# Designing a minibinder for a MarR family regulator

The target was a MarR family transcriptional regulator from Actinomycetes.

Target sequence: MSATSGTNRSTEASDTGPLTVSNVMLLDTLWASMVSLYADLTSAAAAHGLTYSQAKALNVLRQGPAPMRALAGTLRCDASNMTGIIDRLEARGLVYREPSPTDRRVKNVVLSEDGAAAVSSIRDGMHGTHQALDSLSDAERTTLEGLLSRLFVTKDDRA

Starting binder sequence: MSAYELAMNMLDFLGINPNPKEKRRLRRLLGSPSRKKTAEDLIDALRDFAKDRPDVTDSDMRFMRGATLKIFAQQ

This is the structural model for those sequences.
């Protein structure tokens, strides 16, 4: 890393940052953002007696009913771990299972009204994340969403 | 959420699976109800866990330390 890696504490440069941002700098920034998001979600979920993984499952289900295997794939956990997460959520009345309308052999996991309210409240409680995102202009928000989608979000996550 | 539960959740998030002996040791270090655990207690227990786990990278430790400090600061 050079002495001018775009992060000079004595510089009077603008907030737009350096022209050449290295992969090392981007990875460091991405890791810091993951730390912040993880901490916010974990704390907000804990206020509802839920774990990070349970809150993440509810968040995925905001997009619509999903079969167990799709949830396991999205959350990158094995089927038995996913079953345990969903069993706990179901015991709390936050989700339920129903046959898929397109394939009766498949069970979909669905947010209940209480589950939808819980995940909405958890997301509202991610105060550091909201404050950071609120600082962005409309143009910056559009650019950021496009970049993150291109880099990290698969088309299956949007289906 | 207990310090033990937070440790287990962070390891799970990173795809790191403790074996039963490691879980018992983490539970011994963090699960005792005798006193409230601090962020440093949790960070020290994770360093102890990682000393014999070469699959736990410096980036993993940095993530867990950072998340621990932020979560404890929010309490």
């Amino acid at each position: 890393m050079s002495a001018t890696s775009g992060t000079n504490r004595s510089t009077e440069a603008s907030d737009t940052g350096p022209l050449t941002v290295s992969n090392v700098m981007l990875l460091d920034t991405l890791w810091a953002s993951m730390v912040s998001l993880y901490a916010d979600l974990t704390s907000a979920a804990a206020a509802h007696g839920l774990t990070y993984s349970q809150a993440k499952a509810l968040n995925v289900l905001r997009q619509g009913p999903a079969p167990m295997r799709a949830l396991a794939g999205t959350l990158r956990c094995d089927a038995s771990n996913m079953t345990g997460i969903i069993d706990r959520l179901e015991a709390r009345g936050l989700v339920y299972r129903e046959p898929s309308p397109t394939d009766r052999r498949v069970k979909n996991v669905v947010l209940s009204e209480d589950g939808a309210a819980a995940v909405s409240s958890i997301r509202d409680g991610m105060h550091g994340t909201h404050q950071a995102l609120d600082s962005l202009s409309d143009a910056e928000r559009t650019t950021l969403e496009g970049l993150l989608s291109r880099l990290f979000v698969t088309k299956d996550d949007r289906a | 959420m207990s310090a033990y539960e937070l440790a287990m959740n962070m390891l799970d998030f990173l795809g790191i699976n403790p074996n039963p002996k490691e879980k018992r040791r983490l539970r011994r270090l963090l699960g005792s109800p005798s006193r409230k655990k601090t962020a440093e207690d949790l960070i020290d227990a994770l360093r102890d866990f990682a000393k014999d786990r070469p699959d736990v990278t410096d980036s993993d430790m940095r993530f867990m330390r950072g998340a621990t400090l932020k979560i404890f600061a929010q309490q």

All structures and binding effects described here came from computation, and none was measured in the laboratory.

## Binder helix 1 beside target Y38 and T51

Step 1 introduced E5D/N9G/L42Q into the binder. In helix 1, E5 had no lasting target contact and N9 grazed target Y38 and T51; L42, in helix 3, had no regular partner on the target. Predicted affinity stayed about level, so the starting design remained the parent sequence, the best design so far and the basis for further substitutions. In the variant, D5 rested against target T51, G9 brushed target Y38 and Y52, and Q42 remained unengaged. Binder D12 also gained a salt bridge to target K56, yet these additions brought no net advantage.

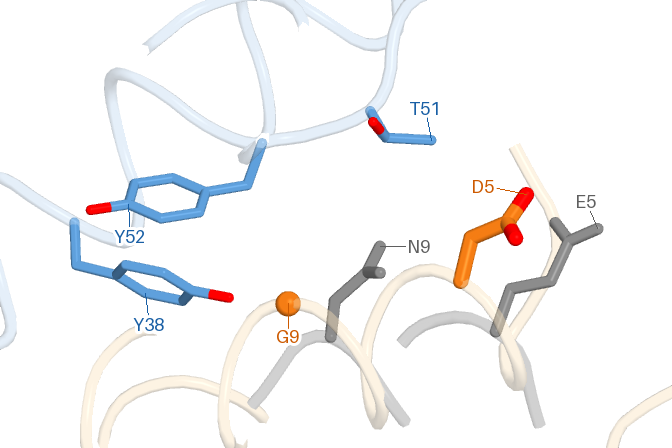
N9G and E5D near target Y38, T51 and Y52, with old side chains in gray, new ones in orange and target residues in blue. These views use one predicted model apiece and draw its polar contacts as dashes; a bond that most other predictions lack is treated as absent in the text.

Step 2 tested N9G alone, removing the side chain that skimmed target Y38 and T51. Predicted binding was essentially unchanged, and the substitution was not kept. G9 made a backbone hydrogen bond to target Y38, a gain that glycine's tendency to loosen helices may have offset.

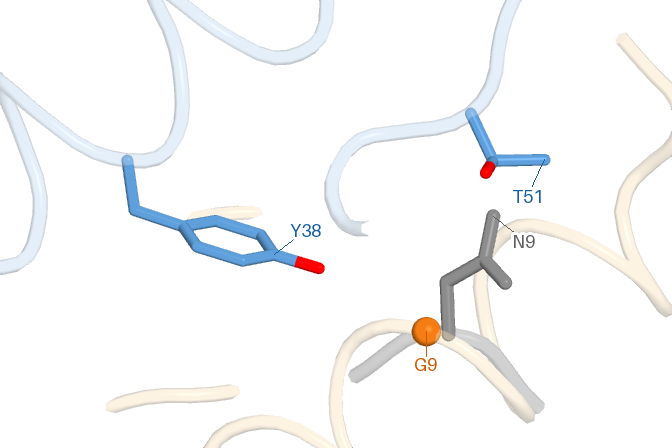
N9G beside target Y38 and T51.

Step 3 isolated E5D, shortening an acidic side chain with no persistent target contact. This too was predicted to be neutral, and the parent sequence stood. D5 did not engage target T51 as it had in step 1, suggesting that the contact depended on the accompanying substitutions. Binder M10 lost its backbone hydrogen bond to target Y38.

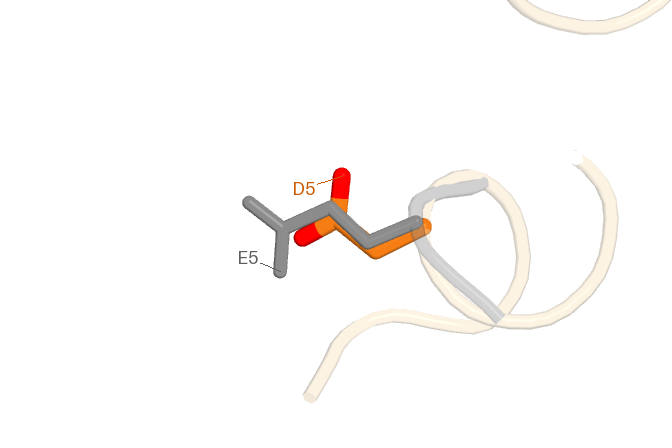
E5D, with no target residue close enough to be drawn.

## Binder helices 1 and 4 around target W31, V35 and Y38

Step 4 combined N9D/G66P/A67L. N9 lay lightly against target Y38 and T51, while in helix 4, G66 grazed target V35 and A67 packed against target Y38. Predicted affinity fell, and the variant was dropped. It could not be placed reliably on the target, so its contacts were unknown. Proline may have distorted helix 4, or leucine may have crowded the tyrosine, but the effects could not be separated.

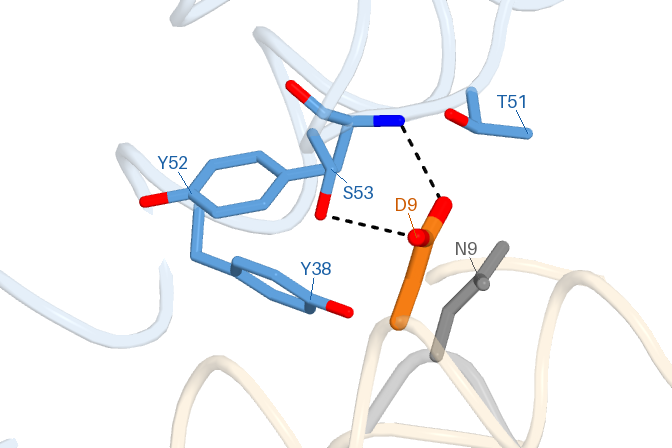
N9D with target Y38, T51, Y52 and S53.

Step 5 made M10I in helix 1, where methionine both lay against target Y38 and formed a backbone hydrogen bond to it. The substitution was predicted to impair binding and was set aside. No trustworthy bound arrangement emerged. Isoleucine branches close to the backbone and is less adaptable than methionine, which may have made it a poor fit among these particular neighbors.

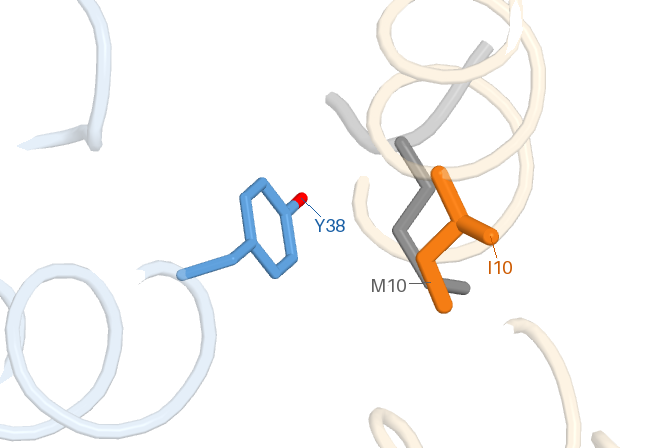
M10I next to target Y38.

Step 6 changed helix 4 with F63H/I71M. F63 sat against a hydrophobic patch of target W31, M34, V35 and Y38, and I71 touched target A39 and T42. Predicted affinity fell sharply, and the parent sequence was retained. The variant's position on the target was uncertain. A smaller, more polar histidine would plausibly suit that patch less well than phenylalanine, although I71M could have contributed.

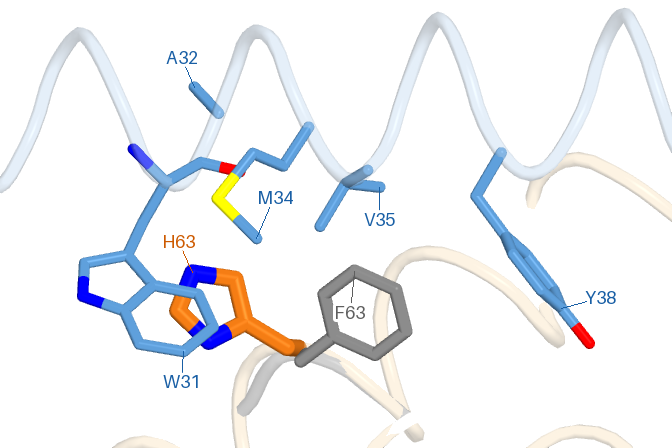
F63H overlaid on the earlier design's pose, with target W31, M34, V35 and Y38.

Step 7 introduced P20K/D60Q, in binder helices 2 and 4, where neither original residue held a steady contact with the target. The pair was predicted to improve binding and entered the parent sequence. Neither K20 nor Q60 gained a lasting contact, and binder M10 lost its backbone hydrogen bond to target Y38, so the contacts did not explain the result. Replacing a helical proline or making the binder more positive may have helped indirectly.

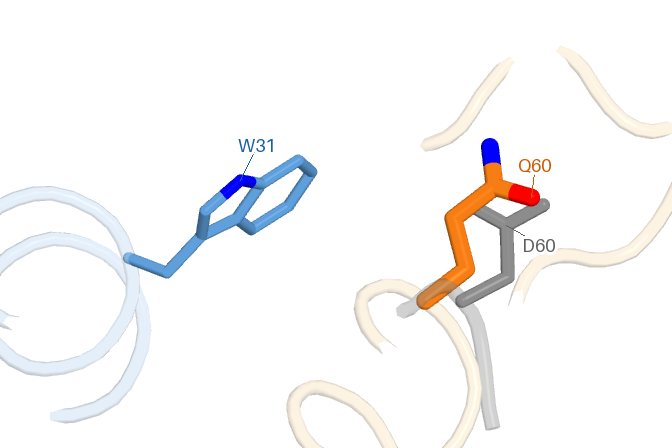
D60Q near target W31.

Step 8 applied M10F/F63M/A67Y. All three original residues leaned on target Y38, and F63 also met target W31, M34 and V35. A large loss of affinity was predicted, and the variant was discarded without a dependable model of its complex. New aromatic rings at binder positions 10 and 67 may have overfilled the space around the target tyrosine, while position 63 lost its flat packing surface.

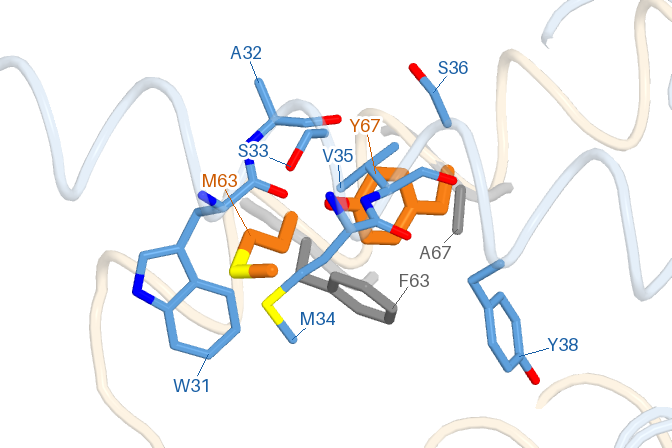
F63M and A67Y superimposed on the earlier design's pose, near target W31, M34, V35 and Y38.

Step 9 paired F63Y/K70L. F63 covered the hydrophobic patch, and K70 lay along target V35, S36 and A39. The pair was predicted to impair binding severely and was not carried forward. No binding mode could be assigned with confidence. Burying tyrosine's hydroxyl without a hydrogen-bond partner could have been costly, as could losing lysine's long reach.

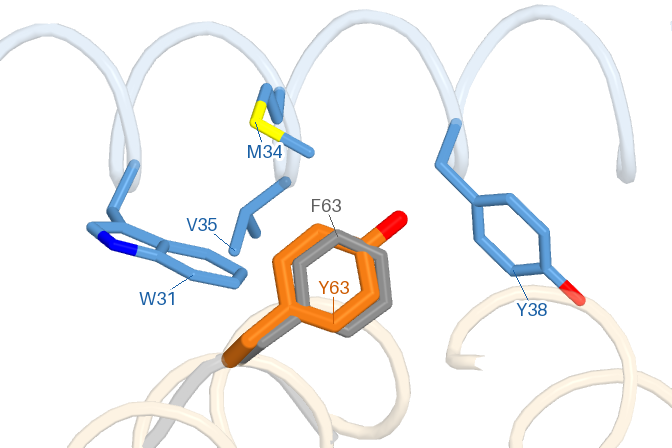
F63Y placed on the earlier design's pose, facing target W31, M34, V35 and Y38.

## Binder helix 1 along target Y38, T42 and Y52

Step 10 made L6I at a binder leucine that only just reached target T42. Predicted affinity fell, so leucine stayed. I6 grazed target Y38 instead, and binder M10 regained its backbone hydrogen bond to that residue. These contacts gave no clear reason for the decline; isoleucine's weaker preference for helices was one possibility.

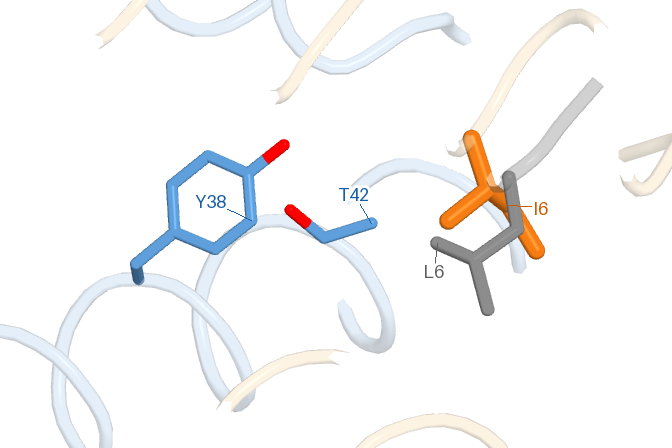
L6I with target Y38 and T42.

Step 11 brought together E5D/N9G/M10I. In the parent sequence, E5 had no settled target contact, N9 brushed target Y38 and T51, and M10 packed against target Y38. Predicted affinity rose, and all three substitutions were adopted. D5 now rested on target T51, G9 and I10 both made backbone hydrogen bonds to target Y38, and I10 also packed against it. Elsewhere, binder M1 reached target A46, and binder D12 lay against target Y52 and hydrogen-bonded to target S53, while binder K70 lost touch with target V35.

Singly, E5D and N9G had been neutral in the predictions and M10I unfavorable. Removing the side chain at position 9 may have let helix 1 settle in a way that accommodated isoleucine. However, the single substitutions were tested without P20K/D60Q, so that background could also have mattered.

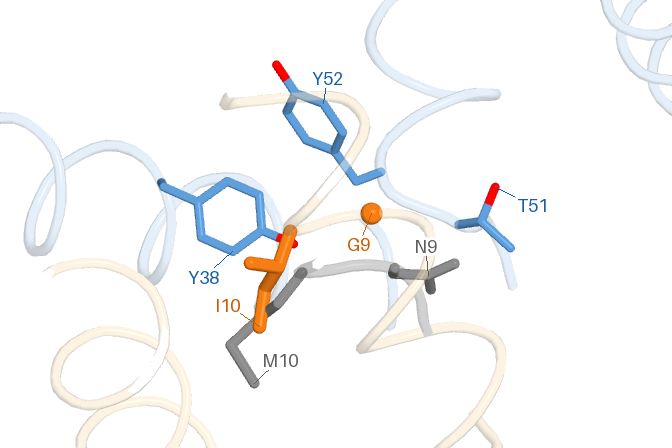
N9G and M10I beside target Y38, T51 and Y52.

## The target surface from W31 to Y38

Step 12 introduced Q60L/F63Y in binder helix 4. Q60 by then skimmed target W31, and F63 still lay on target W31, M34, V35 and Y38. Predicted affinity fell steeply, leaving the parent sequence unchanged. The bound geometry was unresolved. F63Y had now accompanied large predicted losses with two different partners, which pointed toward the added hydroxyl without isolating it.

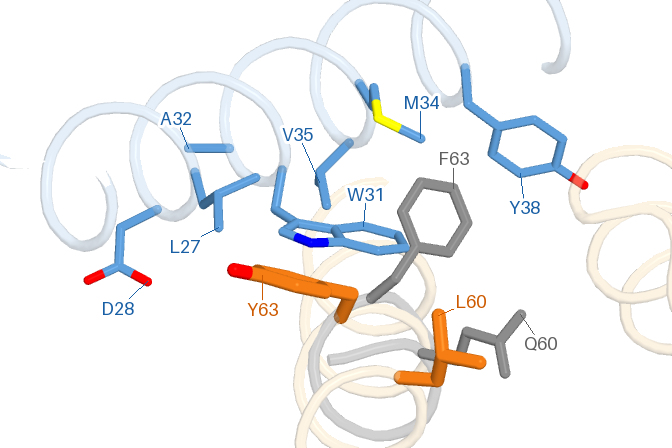
F63Y and Q60L overlaid on the earlier design's pose, with target residues including D28, W31, M34, V35 and Y38.

Step 13 made G66E, at a helix 4 glycine that had only glancing contact with target V35. This substitution was predicted to improve binding greatly and joined the parent sequence. E66 packed against that valine, with no new salt bridge. Glutamate's methylene groups probably supplied nonpolar surface while its charged tip stayed exposed to water, and replacing glycine may also have steadied the helix.

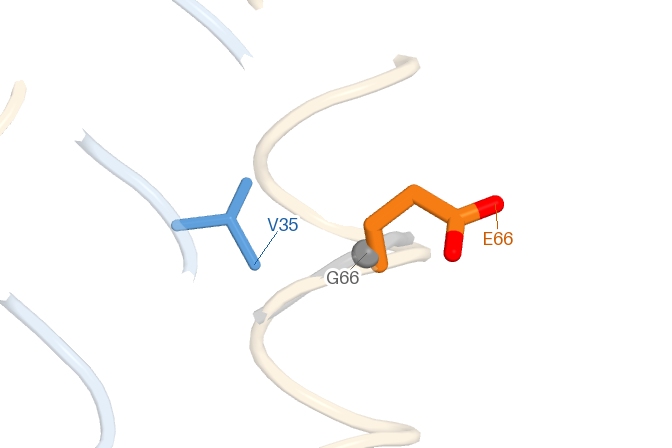
G66E next to target V35.

Step 14 tested L14V in binder helix 1, where the leucine now rested on target W31. Predicted affinity fell markedly, and leucine was kept. V14 held no lasting target contact. Being shorter, valine probably could not reach the tryptophan ring, so hydrophobic character alone seemed insufficient here.

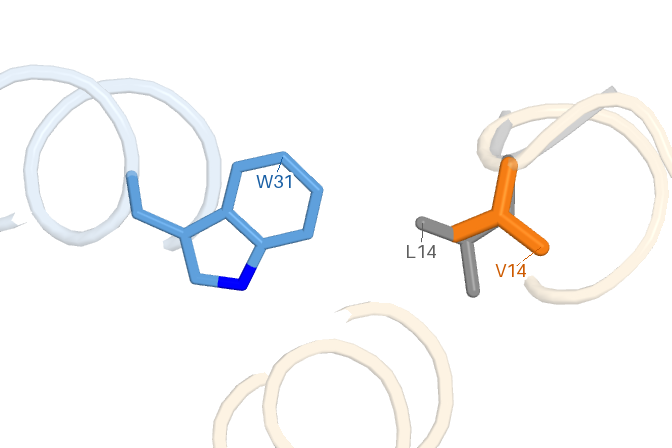
L14V near target W31.

Step 15 combined G9L/F13Y/K23P. In this parent sequence, G9 lightly touched target Y38 and Y52, F13 nestled against target M34, Y38 and Y52, and K23 in helix 2 hydrogen-bonded to target N81. The combination was predicted to impair binding strongly and was rejected. With no reliable placement of the variant, several causes were plausible: leucine added bulk at a close approach, tyrosine brought a hydroxyl to a largely nonpolar site, and proline removed lysine's hydrogen-bond donor while potentially disrupting the helix.

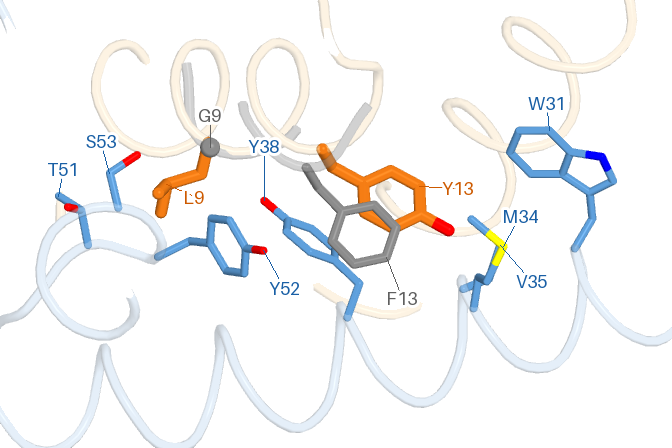
F13Y and G9L superimposed on the earlier design's pose, near target M34, Y38, T51 and Y52.

Step 16 applied I10M/F63V. I10 had packing contact and a backbone hydrogen bond with target Y38, and F63 spanned the hydrophobic patch. The prediction was a large fall in affinity, and neither substitution was retained. The modelled complex was too uncertain to read contacts from. Valine probably left much of the patch uncovered, although restoring methionine may also have disturbed the helix 1 arrangement from step 11.

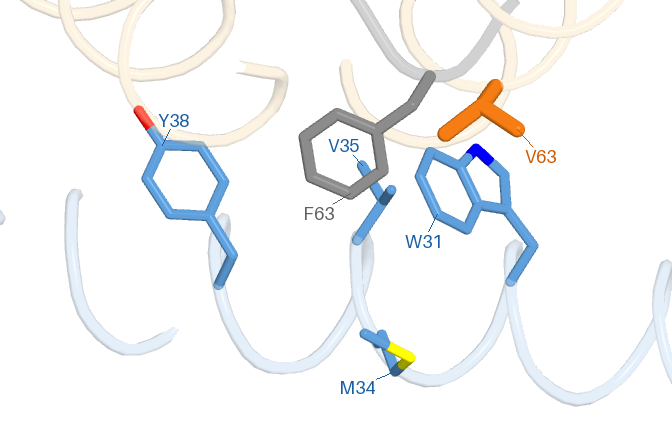
F63V with target W31, M34, V35 and Y38.

## The interface as a whole

The best design overall was the parent sequence from step 13, carrying E5D/N9G/M10I/P20K/D60Q/G66E. Its interface was modelled with confidence, and it was predicted to bind far better than the starting design.

Final binder sequence: MSAYDLAMGILDFLGINPNKKEKRRLRRLLGSPSRKKTAEDLIDALRDFAKDRPDVTDSQMRFMREATLKIFAQQ

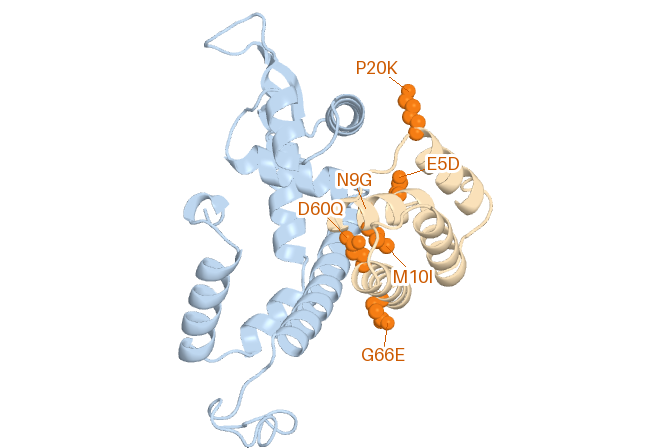
The whole final complex, with the target in pale blue, the binder in pale orange and side chains that differ from the start as orange spheres.

The predictions favored a binder that covered target W31, M34, V35 and Y38 with closely fitted nonpolar side chains from helices 1 and 4. These were phenylalanines at binder positions 13 and 63, a leucine at 14 long enough to reach target W31, and a small alanine at 67 beside target Y38. Isoleucine at 10 was favored in the company of D5 and G9. The clearest evidence from single substitutions supported leucine over valine at 14, leucine over isoleucine at 6, and glutamate over glycine at 66, against target V35.

Around this core, the favored design placed binder K70 and I71 against target A39 and used polar side chains at the edges. Binder D12 paired with target S53 and K56, binder N17 with the backbone of target R76, binder K23 with target N81, and binder Q74 with target S43. The individual worth of these contacts was untested.

The predictions argued against replacing binder F63: every variant with histidine, methionine, tyrosine or valine there fared far worse, although each carried other substitutions too. With the same caveat, they disfavored added bulk around target Y38 and new prolines within the binder's helices.